# Shaping a minibinder against a Liquorilactobacillus acetyltransferase

The starting design is a 74-residue minibinder that lays two helices and their neighbouring loops against its target, protein acetyllysine N-acetyltransferase from Liquorilactobacillus.

Target sequence, possibly one domain of the protein: MSINQLDQFMQLLIHSKSTVVITGAGISTACGYPDLDKMNEITIKHTQNKQPLMQILTNRFAQQNPTDFYRLYRLTHFRPEVLPSASHQILTELEKRKLITGIITFNLDYLHTLAGAKRVIEYWGSINDNYCIAHHHRFDLNYIQDNTVPYCPIDNSLILPIFVMRNMVALKAAVTAGRQLIKQADLLIVMGTKLHHGLIPNQAKLIVINDEPIKVPQAVNLFIQNKLDPVLEELLFRLKMKGW

Starting binder: DDDKNKDFDPNDPNPLPFFRRVIAFLLQPPDLSPEKALKHAILLRDWQAKEYGEAAVPSKEEVKKTLEDFLEEQ

Co-folded model of the target and the binder:
């Protein structure tokens, strides 16, 4: 990345009245989470009938095989011991400095919140969003961590993560909140994710940070091809040097 | 409303809505290209076809069409 790109990034950020950050798996790959291909290898290897990841994540599988579901879940998506990356921590710092107004994430890992960010919109919820099947009492990730196969203490029904219970439907309230936040933004920063049409308003300026080029439906004002941590570390250093 | 969010059901004569949701989930980050999303959707289809029969799942062509339609609608 060039010195000019970092200066342009800083100038776009400082002059924005409302900046929204959109994150995907790329912000978490340095944290030790397996990607979907690896998760699929794990579930095939650890099931007698070679079940792919997407079968394991069905409500049907989880309810019929709760012990196997939670064993596989802890090998794939449920990694509460994983610590936030430098990028997660820096986004929290930018939020504290009022340089970003919110984070929209497609990730399930809860790492933005663990890093201290306050305005995090999770389109599919996270590993912190768990409900019993009988009456939908809510349980956090600590309850899942402490109970190998978690059952509700009130109604004795199985507890499942929200994205399994909802059969892979994005959370309507989260999508609505995210669209409102995007609509009000004059700057969008997309990190470690591929974009879909319809997520980006035409009038917002767009920064893309990704280690590979991505195809987007609109003009990109700044594309930085690099890993996220070095880009954000240098950005924060320069912001501090300027008194932000 | 519950029918819109229905779990996979091998006896449902219309398996496409469930697979459309799988595709939507797979096309969100992480790192999935349309090619990888198709790969994982086909892996699921093939496993379910073997377990529950071809009538329980869309054809490979229907899965591919569903992905293409989703990308055009976006």
């Amino acid at each position: 990345m060039s010195i000019n790109q970092l200066d342009q990034f800083m100038q776009l950020l400082i002059h924005s009245k409302s900046t929204v950050v959109i994150t995907g798996a790329g912000i978490s790959t340095a944290c030790g989470y397996p990607d979907l291909d690896k998760m699929n290898e794990i579930t095939i290897k650890h099931t007698q009938n070679k079940q792919p990841l997407m079968q394991i994540l069905t409500n049907r599988f989880a309810q019929q095989n709760p012990t196997d579901f939670y064993r596989l879940y802890r090998l794939t998506h449920f990694r509460p011991e994983v610590l936030p990356s430098a990028s997660h921590q820096i986004l929290t710092e930018l939020e504290k400095r009022k340089l970003i107004t919110g984070i929209i994430t497609f990730n399930l890992d809860y790492l933005h919140t663990l890093a201290g960010a306050k305005r995090v919109i999770e389109y599919w919820g996270s590993i912190n969003d768990n409900y019993c099947i009988a009456h939908h009492h809510r349980f956090d990730l600590n309850y899942i961590q402490d109970n190998t196969v978690p059952y509700c203490p009130i109604d004795n029904s199985l507890i499942l993560p929200i994205f399994v219970m909802r059969n892979m439907v994005a959370l309507k309230a989260a999508v609505t909140a995210g669209r409102q936040l995007i609509k009000q933004a004059d700057l969008l920063i997309v990190m470690g994710t591929k974009l879909h049409h319809g997520l980006i308003p035409n009038q917002a300026k767009l920064i893309v940070i990704n280690d590979e080029p991505i195809k987007v439906p609109q003009a990109v004002n700044l594309f930085i091809q690099n890993k996220l941590d070095p880009v954000l570390e240098e950005l924060l250093f320069r912001l501090k040097m300027k008194g932000w | 409303d519950d029918d819109k969010n229905k779990d996979f059901d091998p006896n449902d004569p219309n398996p496409l809505p469930f697979f459309r949701r799988v595709i939507a989930f797979l096309l969100q980050p992480p790192d999935l290209s349309p090619e990888k999303a198709l790969k994982h959707a086909i892996l699921l289809r093939d496993w379910q076809a073997k377990e529950y029969g071809e009538a329980a799942v869309p054809s490979k062509e229907e899965v591919k069409k569903t992905l293409e339609d989703f990308l055009e609608e976006q």

All structures and binding outcomes here come from computed models of the interface, not from measurements.

In the binder's N-terminal loop, N5, D7 and P10 reach a patch formed by target N59, R60, N167 and V169. Helix 1 gathers V22, F25 and L26 around target M54, and ends with Q28 and P29 against target F106. Helix 2 pairs K36 and K39 with target D37, then brings L44, W47 and Q48 to target Q55.

Each trial modifies the incumbent, meaning the best design so far. Residues belong to the binder unless marked as the target's.

## The helical faces and their flanking loops

Is F18Y+F25L predicted to enhance affinity, reduce it or be neutral? F18 only grazes target T58, while F25 nestles among target M54, W124 and M168. The pair is predicted to reduce affinity. Y18 finds no lasting partner, and L25 keeps the methionines but loses target W124. Leucine may be too small to replace the aromatic ring, though the two substitutions are not tested apart.

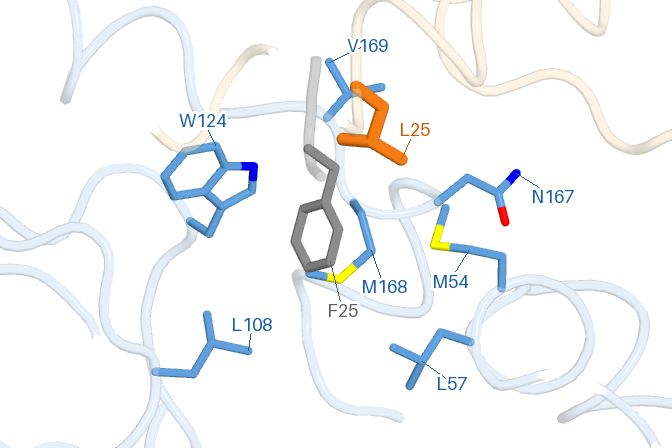
F25L beside target M54, W124 and M168, with the old side chain gray, the new one orange and target residues blue. Each close-up shows one of several predicted models, with close polar atoms joined by dashes; the text goes by what most predictions agree on, which may be fewer bonds.

Would swapping the incumbent for E51Y+Q74H improve predicted binding? E51 brushes target N49, and Q74 skims target H196, H197 and G198. No, it is a lateral change, and the incumbent stays. Y51 remains marginal, while H74 and F70 meet target H197 and the H74 backbone hydrogen-bonds to that of target G198. These extra contacts near the chain's end appear to add little.

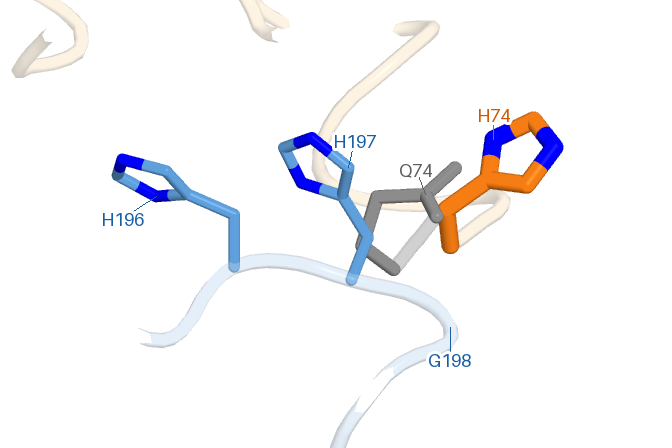
Q74H beside target H196, H197 and G198.

Does D7H+W47F outperform the incumbent at binding? D7 hydrogen-bonds to the backbone of target N59 and R60. W47 bonds to the backbone of target N49 and lies against target Q51, P52 and Q55. No, the variant is predicted to underperform. H7 merely touches target N59, and F47 covers the same patch as tryptophan without its hydrogen bond, since phenylalanine has no ring NH. Lost bonds at either site could be responsible.

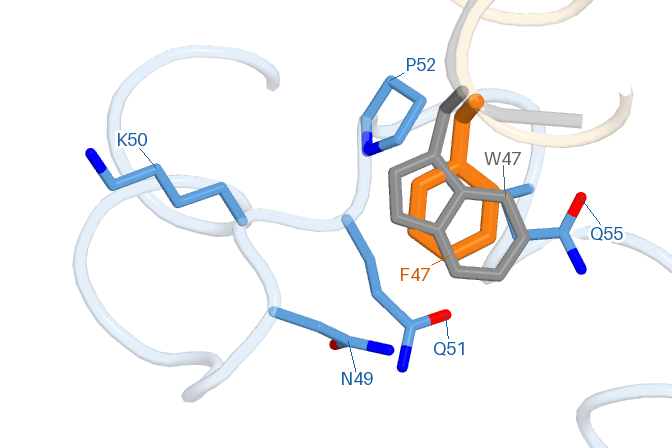
W47F beside target N49, Q51, P52 and Q55.

Does W47L alone reduce affinity? It removes the indole ring that spans target N49, Q51, P52 and Q55. Yes, predicted affinity falls sharply. The model no longer places the binder reliably, so new contacts cannot be read. This single substitution isolates the importance of W47, probably because leucine offers neither its broad flat face nor its hydrogen-bond donor.

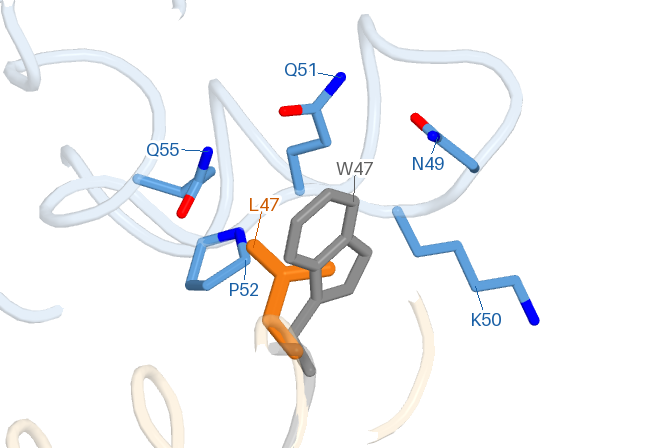
W47L laid onto the earlier design's pose, near target N49, Q51, P52 and Q55.

Should L44V+E51D be classed as affinity-enhancing, affinity-reducing or neutral? L44 rests on target M54 and Q55, while E51 hardly reaches target N49. The prediction is strongly affinity-reducing, and no dependable binding arrangement emerges. Valine is shorter than leucine and less suited to a helix, so poorer packing is a plausible cause, although aspartate could also unsettle helix 2.

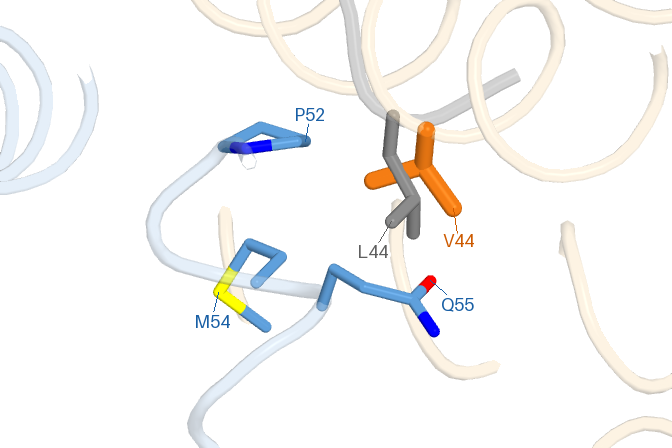
L44V beside target P52, M54 and Q55.

Would adopting D31E improve the modelled binding? D31, in the loop after helix 1, lightly touches target A25, G26 and K194. No, it is a sideways step and is not kept. E31 lies against target A25 and D35, and helix 1 gains contacts, but the salt bridge from K39 to target D37 disappears. The loop seems to accommodate a longer acid, with gains and losses perhaps cancelling.

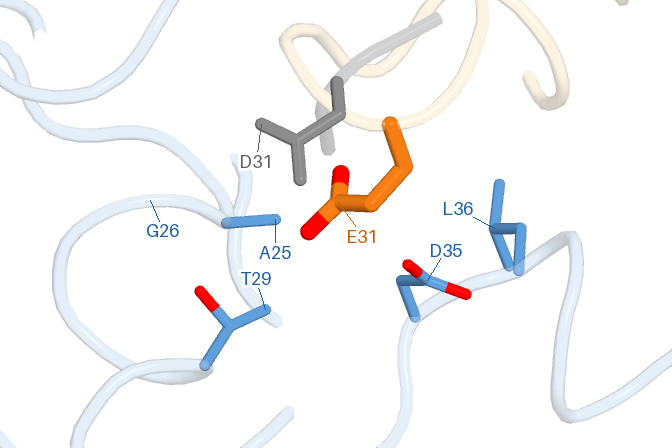
D31E beside target A25, G26 and D35.

Does Q28F+W47E bind better than the incumbent in the prediction? Q28 sits against target F106 and W124, and W47 covers the patch around target P52. No, it underperforms by a wide margin, with no trustworthy placement on the target. Glutamate is likely a poor stand-in for the large indole, and its presence prevents a separate verdict on Q28F.

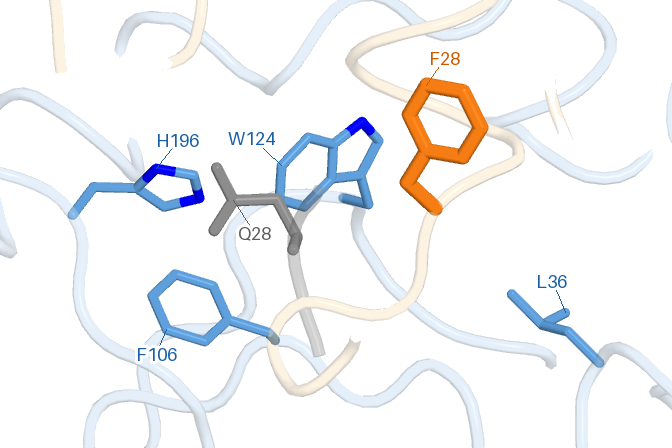
Q28F laid onto the earlier design's pose, near target L36, F106, W124 and H196.

## Polar side chains in and around helix 2

Does K39E+E51Q reduce affinity for the target? K39 forms a salt bridge with target D37, and E51 sits at the fringe of target N49. No, it raises predicted affinity and becomes the incumbent. Neither new side chain holds a steady contact, but Q28 now reaches target H197, P29 meets target W124 and D31 meets target T193. The binder may seat itself better around the end of helix 1. Contacts at the substituted positions do not explain the gain.

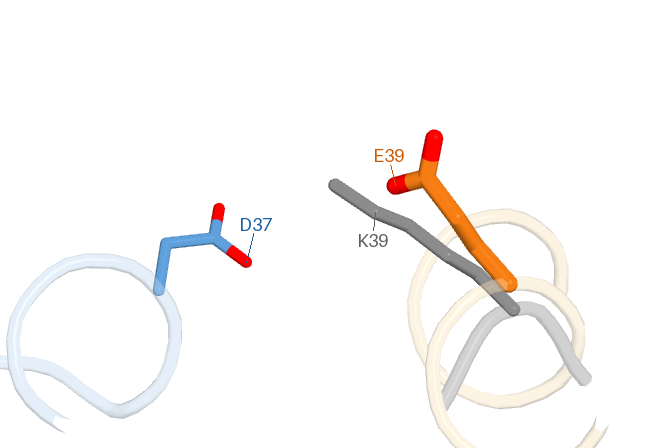
K39E beside target D37.

Is Q48N expected to enhance affinity, reduce it or leave it unchanged? Q48 hydrogen-bonds to target Q55. It is expected to reduce affinity. N48 keeps that bond, but L43 loses touch with target P52, among other shifts. An amide that is one carbon shorter may reach its partner only at some cost to nearby packing.

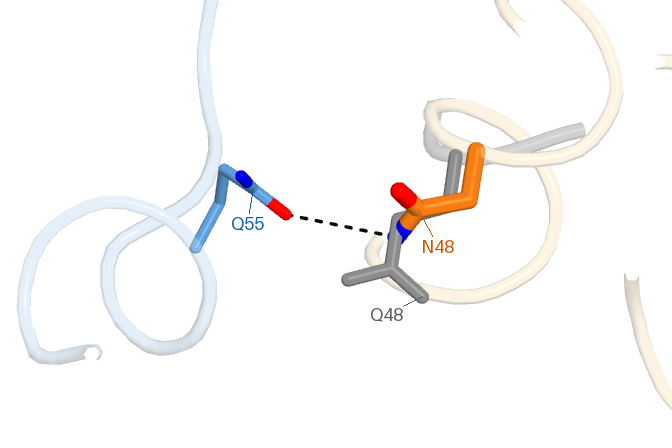
Q48N beside target Q55.

Would replacing the incumbent with K50E+K60R improve binding? Neither binder lysine, K50 in helix 2 or K60 in helix 3, has a lasting target contact. Yes, an improvement is predicted, and both substitutions carry forward. The new side chains also lack steady partners. Elsewhere, K36 settles against target D37 and L71 against target H196, while R21 loses its bond to target N167. An indirect effect of charge or helix stability is possible, but the contacts leave the cause open.

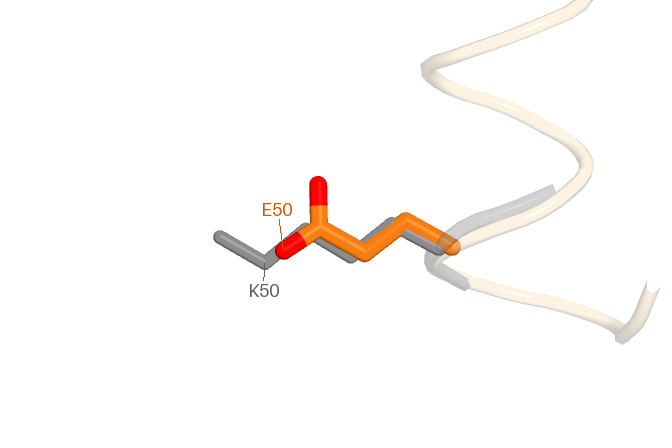
K50E on the binder, with no target residue close enough to be drawn.

## The patches around target R60 and H196

Does D7W+Y52D outperform the incumbent? D7 fits against target N59, R60 and N167 and bonds to the backbone of target R60, a residue Y52 just grazes. No, its predicted binding is far poorer, and its position on the target becomes uncertain. Tryptophan may be too bulky for a site that takes a small hydrogen-bond acceptor, though losing Y52 could contribute too.

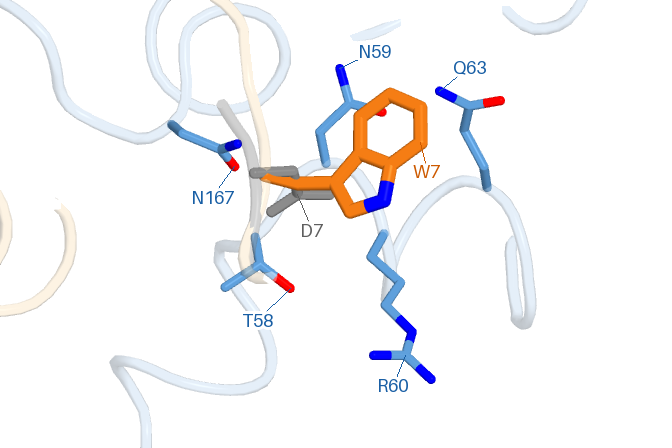
D7W beside target N59, R60 and N167.

Does Y52E+Q74M lower affinity? Y52 makes glancing contact with target R60, and Q74 now lies along target H196 and H197. Yes, it lowers computed affinity. M74 retains both histidines, E52 has no stable partner, and F18 and V22 part from target M168. Since the terminal contacts survive, one possibility is that Y52 supports the binder's own shape, but the pair cannot establish this.

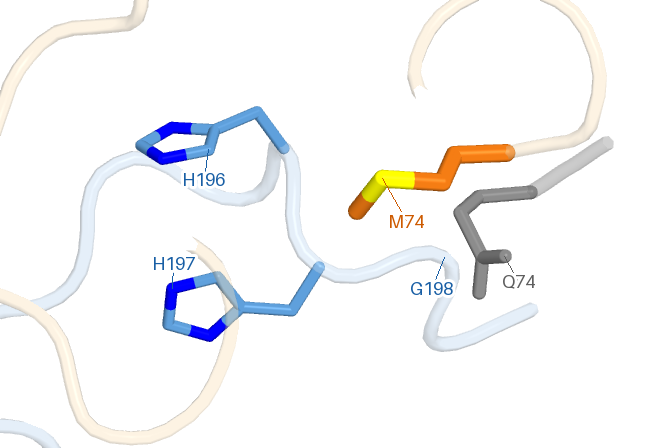
Q74M beside target H196, H197 and G198.

Which class fits L27F+L71K: affinity-enhancing, affinity-reducing or neutral? Both leucines lean on target H196. The variant is modelled as strongly affinity-reducing. F27 touches target H196 and H197 and bonds to the latter through its backbone, but K71 disengages. Contacts also vanish between D7 and target N167, and between F18 and V22 and target M168. Added bulk or charge in this leucine pair may shift the binder enough to outweigh any local gain.

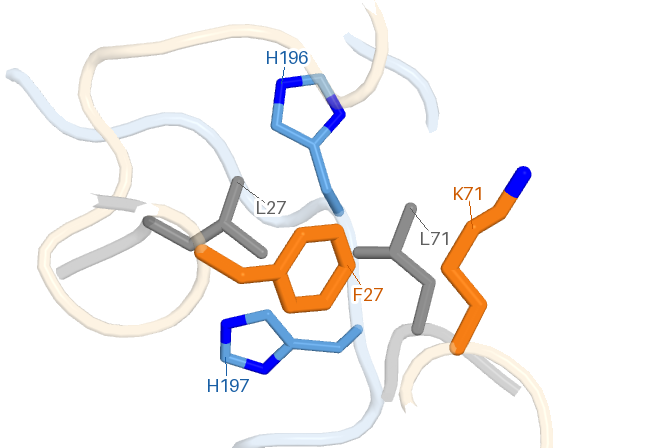
L27F+L71K beside target H196 and H197.

## The binder's loops and the adjoining helices

Would D7E+W47E be an improvement on the incumbent? D7 bonds to the backbone of target R60, and W47 to that of target N49. No, it is a major setback in predicted binding, with no well-defined complex. E7 preserves the charge but may overreach its site. Losing W47 could be enough to account for the result, judging by W47L.

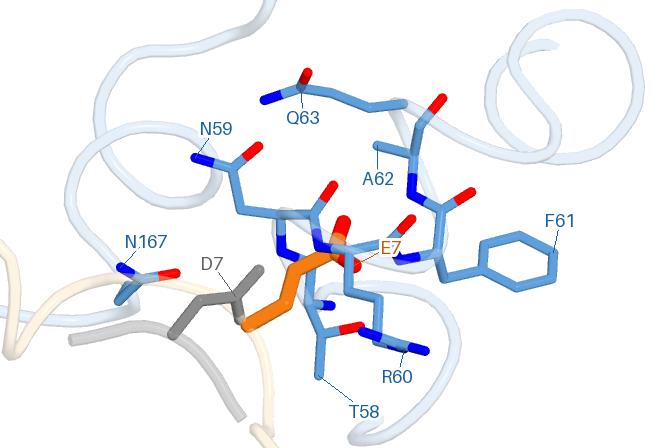
D7E laid onto the earlier design's pose, near target N59, R60 and N167.

Does L32V surpass the incumbent at binding? L32 touches target L36, and its backbone hydrogen-bonds to target H196. No, it is predicted to underperform. V32 still meets target L36 but lacks the bond, while F25 loses target L108 and P29 loses target W124. Valine branches close to the backbone, which may reshape the loop and disturb helix 1.

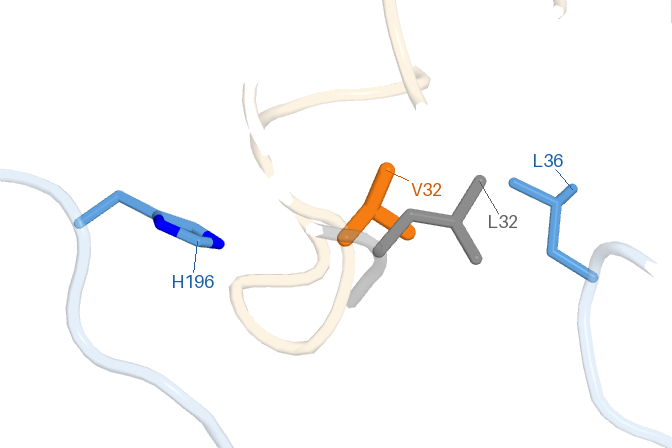
L32V beside target L36 and H196.

Does D7E+W47N reduce affinity? D7 sits among target N59, R60 and N167, while W47 covers target Q51, P52 and Q55. Yes, predicted affinity drops greatly, and the model settles on no convincing fit. Asparagine can donate a hydrogen bond but has little of tryptophan's surface, which suggests that a donor alone is insufficient. The share due to D7E remains unknown.

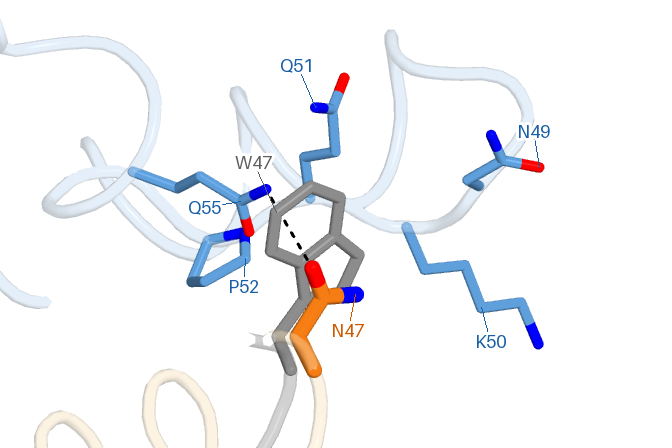
W47N beside target N49, Q51, P52 and Q55.

Is P29A affinity-enhancing, affinity-reducing or neutral? P29, at the end of helix 1, now contacts target L108 and W124. It is predicted to enhance affinity, and the variant becomes the incumbent. A29 stays against target W124, and Q28 gains a hydrogen bond to that residue. R21 regains its bond to the backbone of target N167 and meets target M168, which F18 and V22 release. Removing proline's rigid ring may let the helix end adjust and position Q28 better.

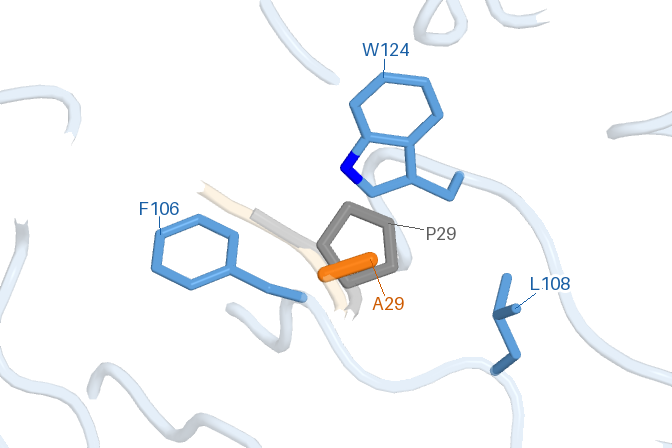
P29A beside target F106, L108 and W124.

Would exchanging the incumbent for D31H+L44Y improve binding? D31 now hydrogen-bonds to target T193 and the backbone of target K194, while L44 lies on target M54 and Q55. No, a large setback is predicted, and the binder's placement is unreliable. Histidine may fail to reproduce the aspartate's bonds, tyrosine may crowd the leucine's site, or both.

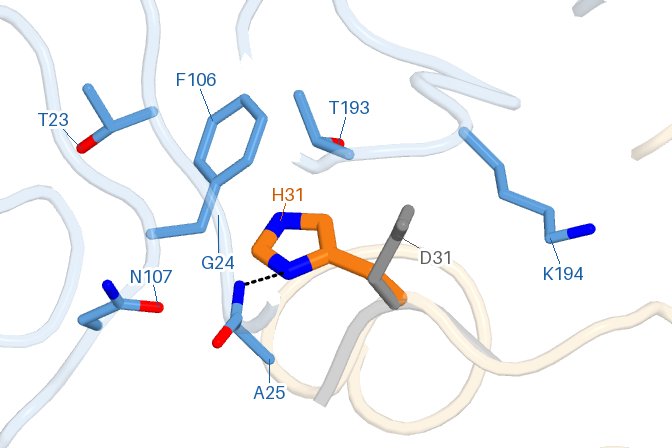
D31H beside target A25, T193 and K194.

## The whole interface

The best design overall carries P29A+K39E+K50E+E51Q+K60R. Its interface is modelled with confidence, and its predicted binding is far better than that of the starting design.

Final binder: DDDKNKDFDPNDPNPLPFFRRVIAFLLQAPDLSPEKALEHAILLRDWQAEQYGEAAVPSREEVKKTLEDFLEEQ

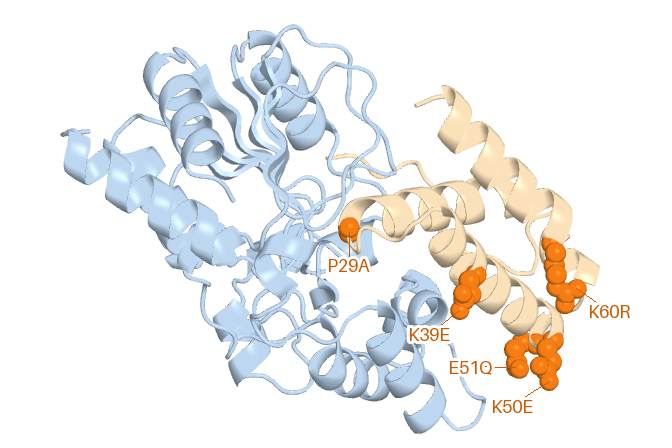
The final complex, with the target pale blue, the binder pale orange and side chains that differ from the start as orange spheres.

The predictions favor tryptophan at binder position 47, where a broad ring covers the patch around target P52 and donates a hydrogen bond to the backbone of target N49. Every variant lacking it fares worse. Single substitutions also support glutamine over asparagine at 48, facing target Q55, leucine over valine at 32, facing target L36, and alanine over proline at 29, beside target W124.

Paired substitutions give more tentative support to a small acid at 7 for the target backbone around R60, an aromatic ring at 25 for target W124, leucine at 44 for target M54, and leucines at 27 and 71 near target H196. Position 31 accepts either acid in the starting design. K39E+E51Q and K50E+K60R help as pairs, apparently indirectly, even though E39 ends up near the like charge of target D37.

The predictions disfavor shortening the side chains at 32 and 48 or giving up the ring at 47, and they suggest caution about adding bulk at 7, 27 or 44 or replacing Y52 with an acid.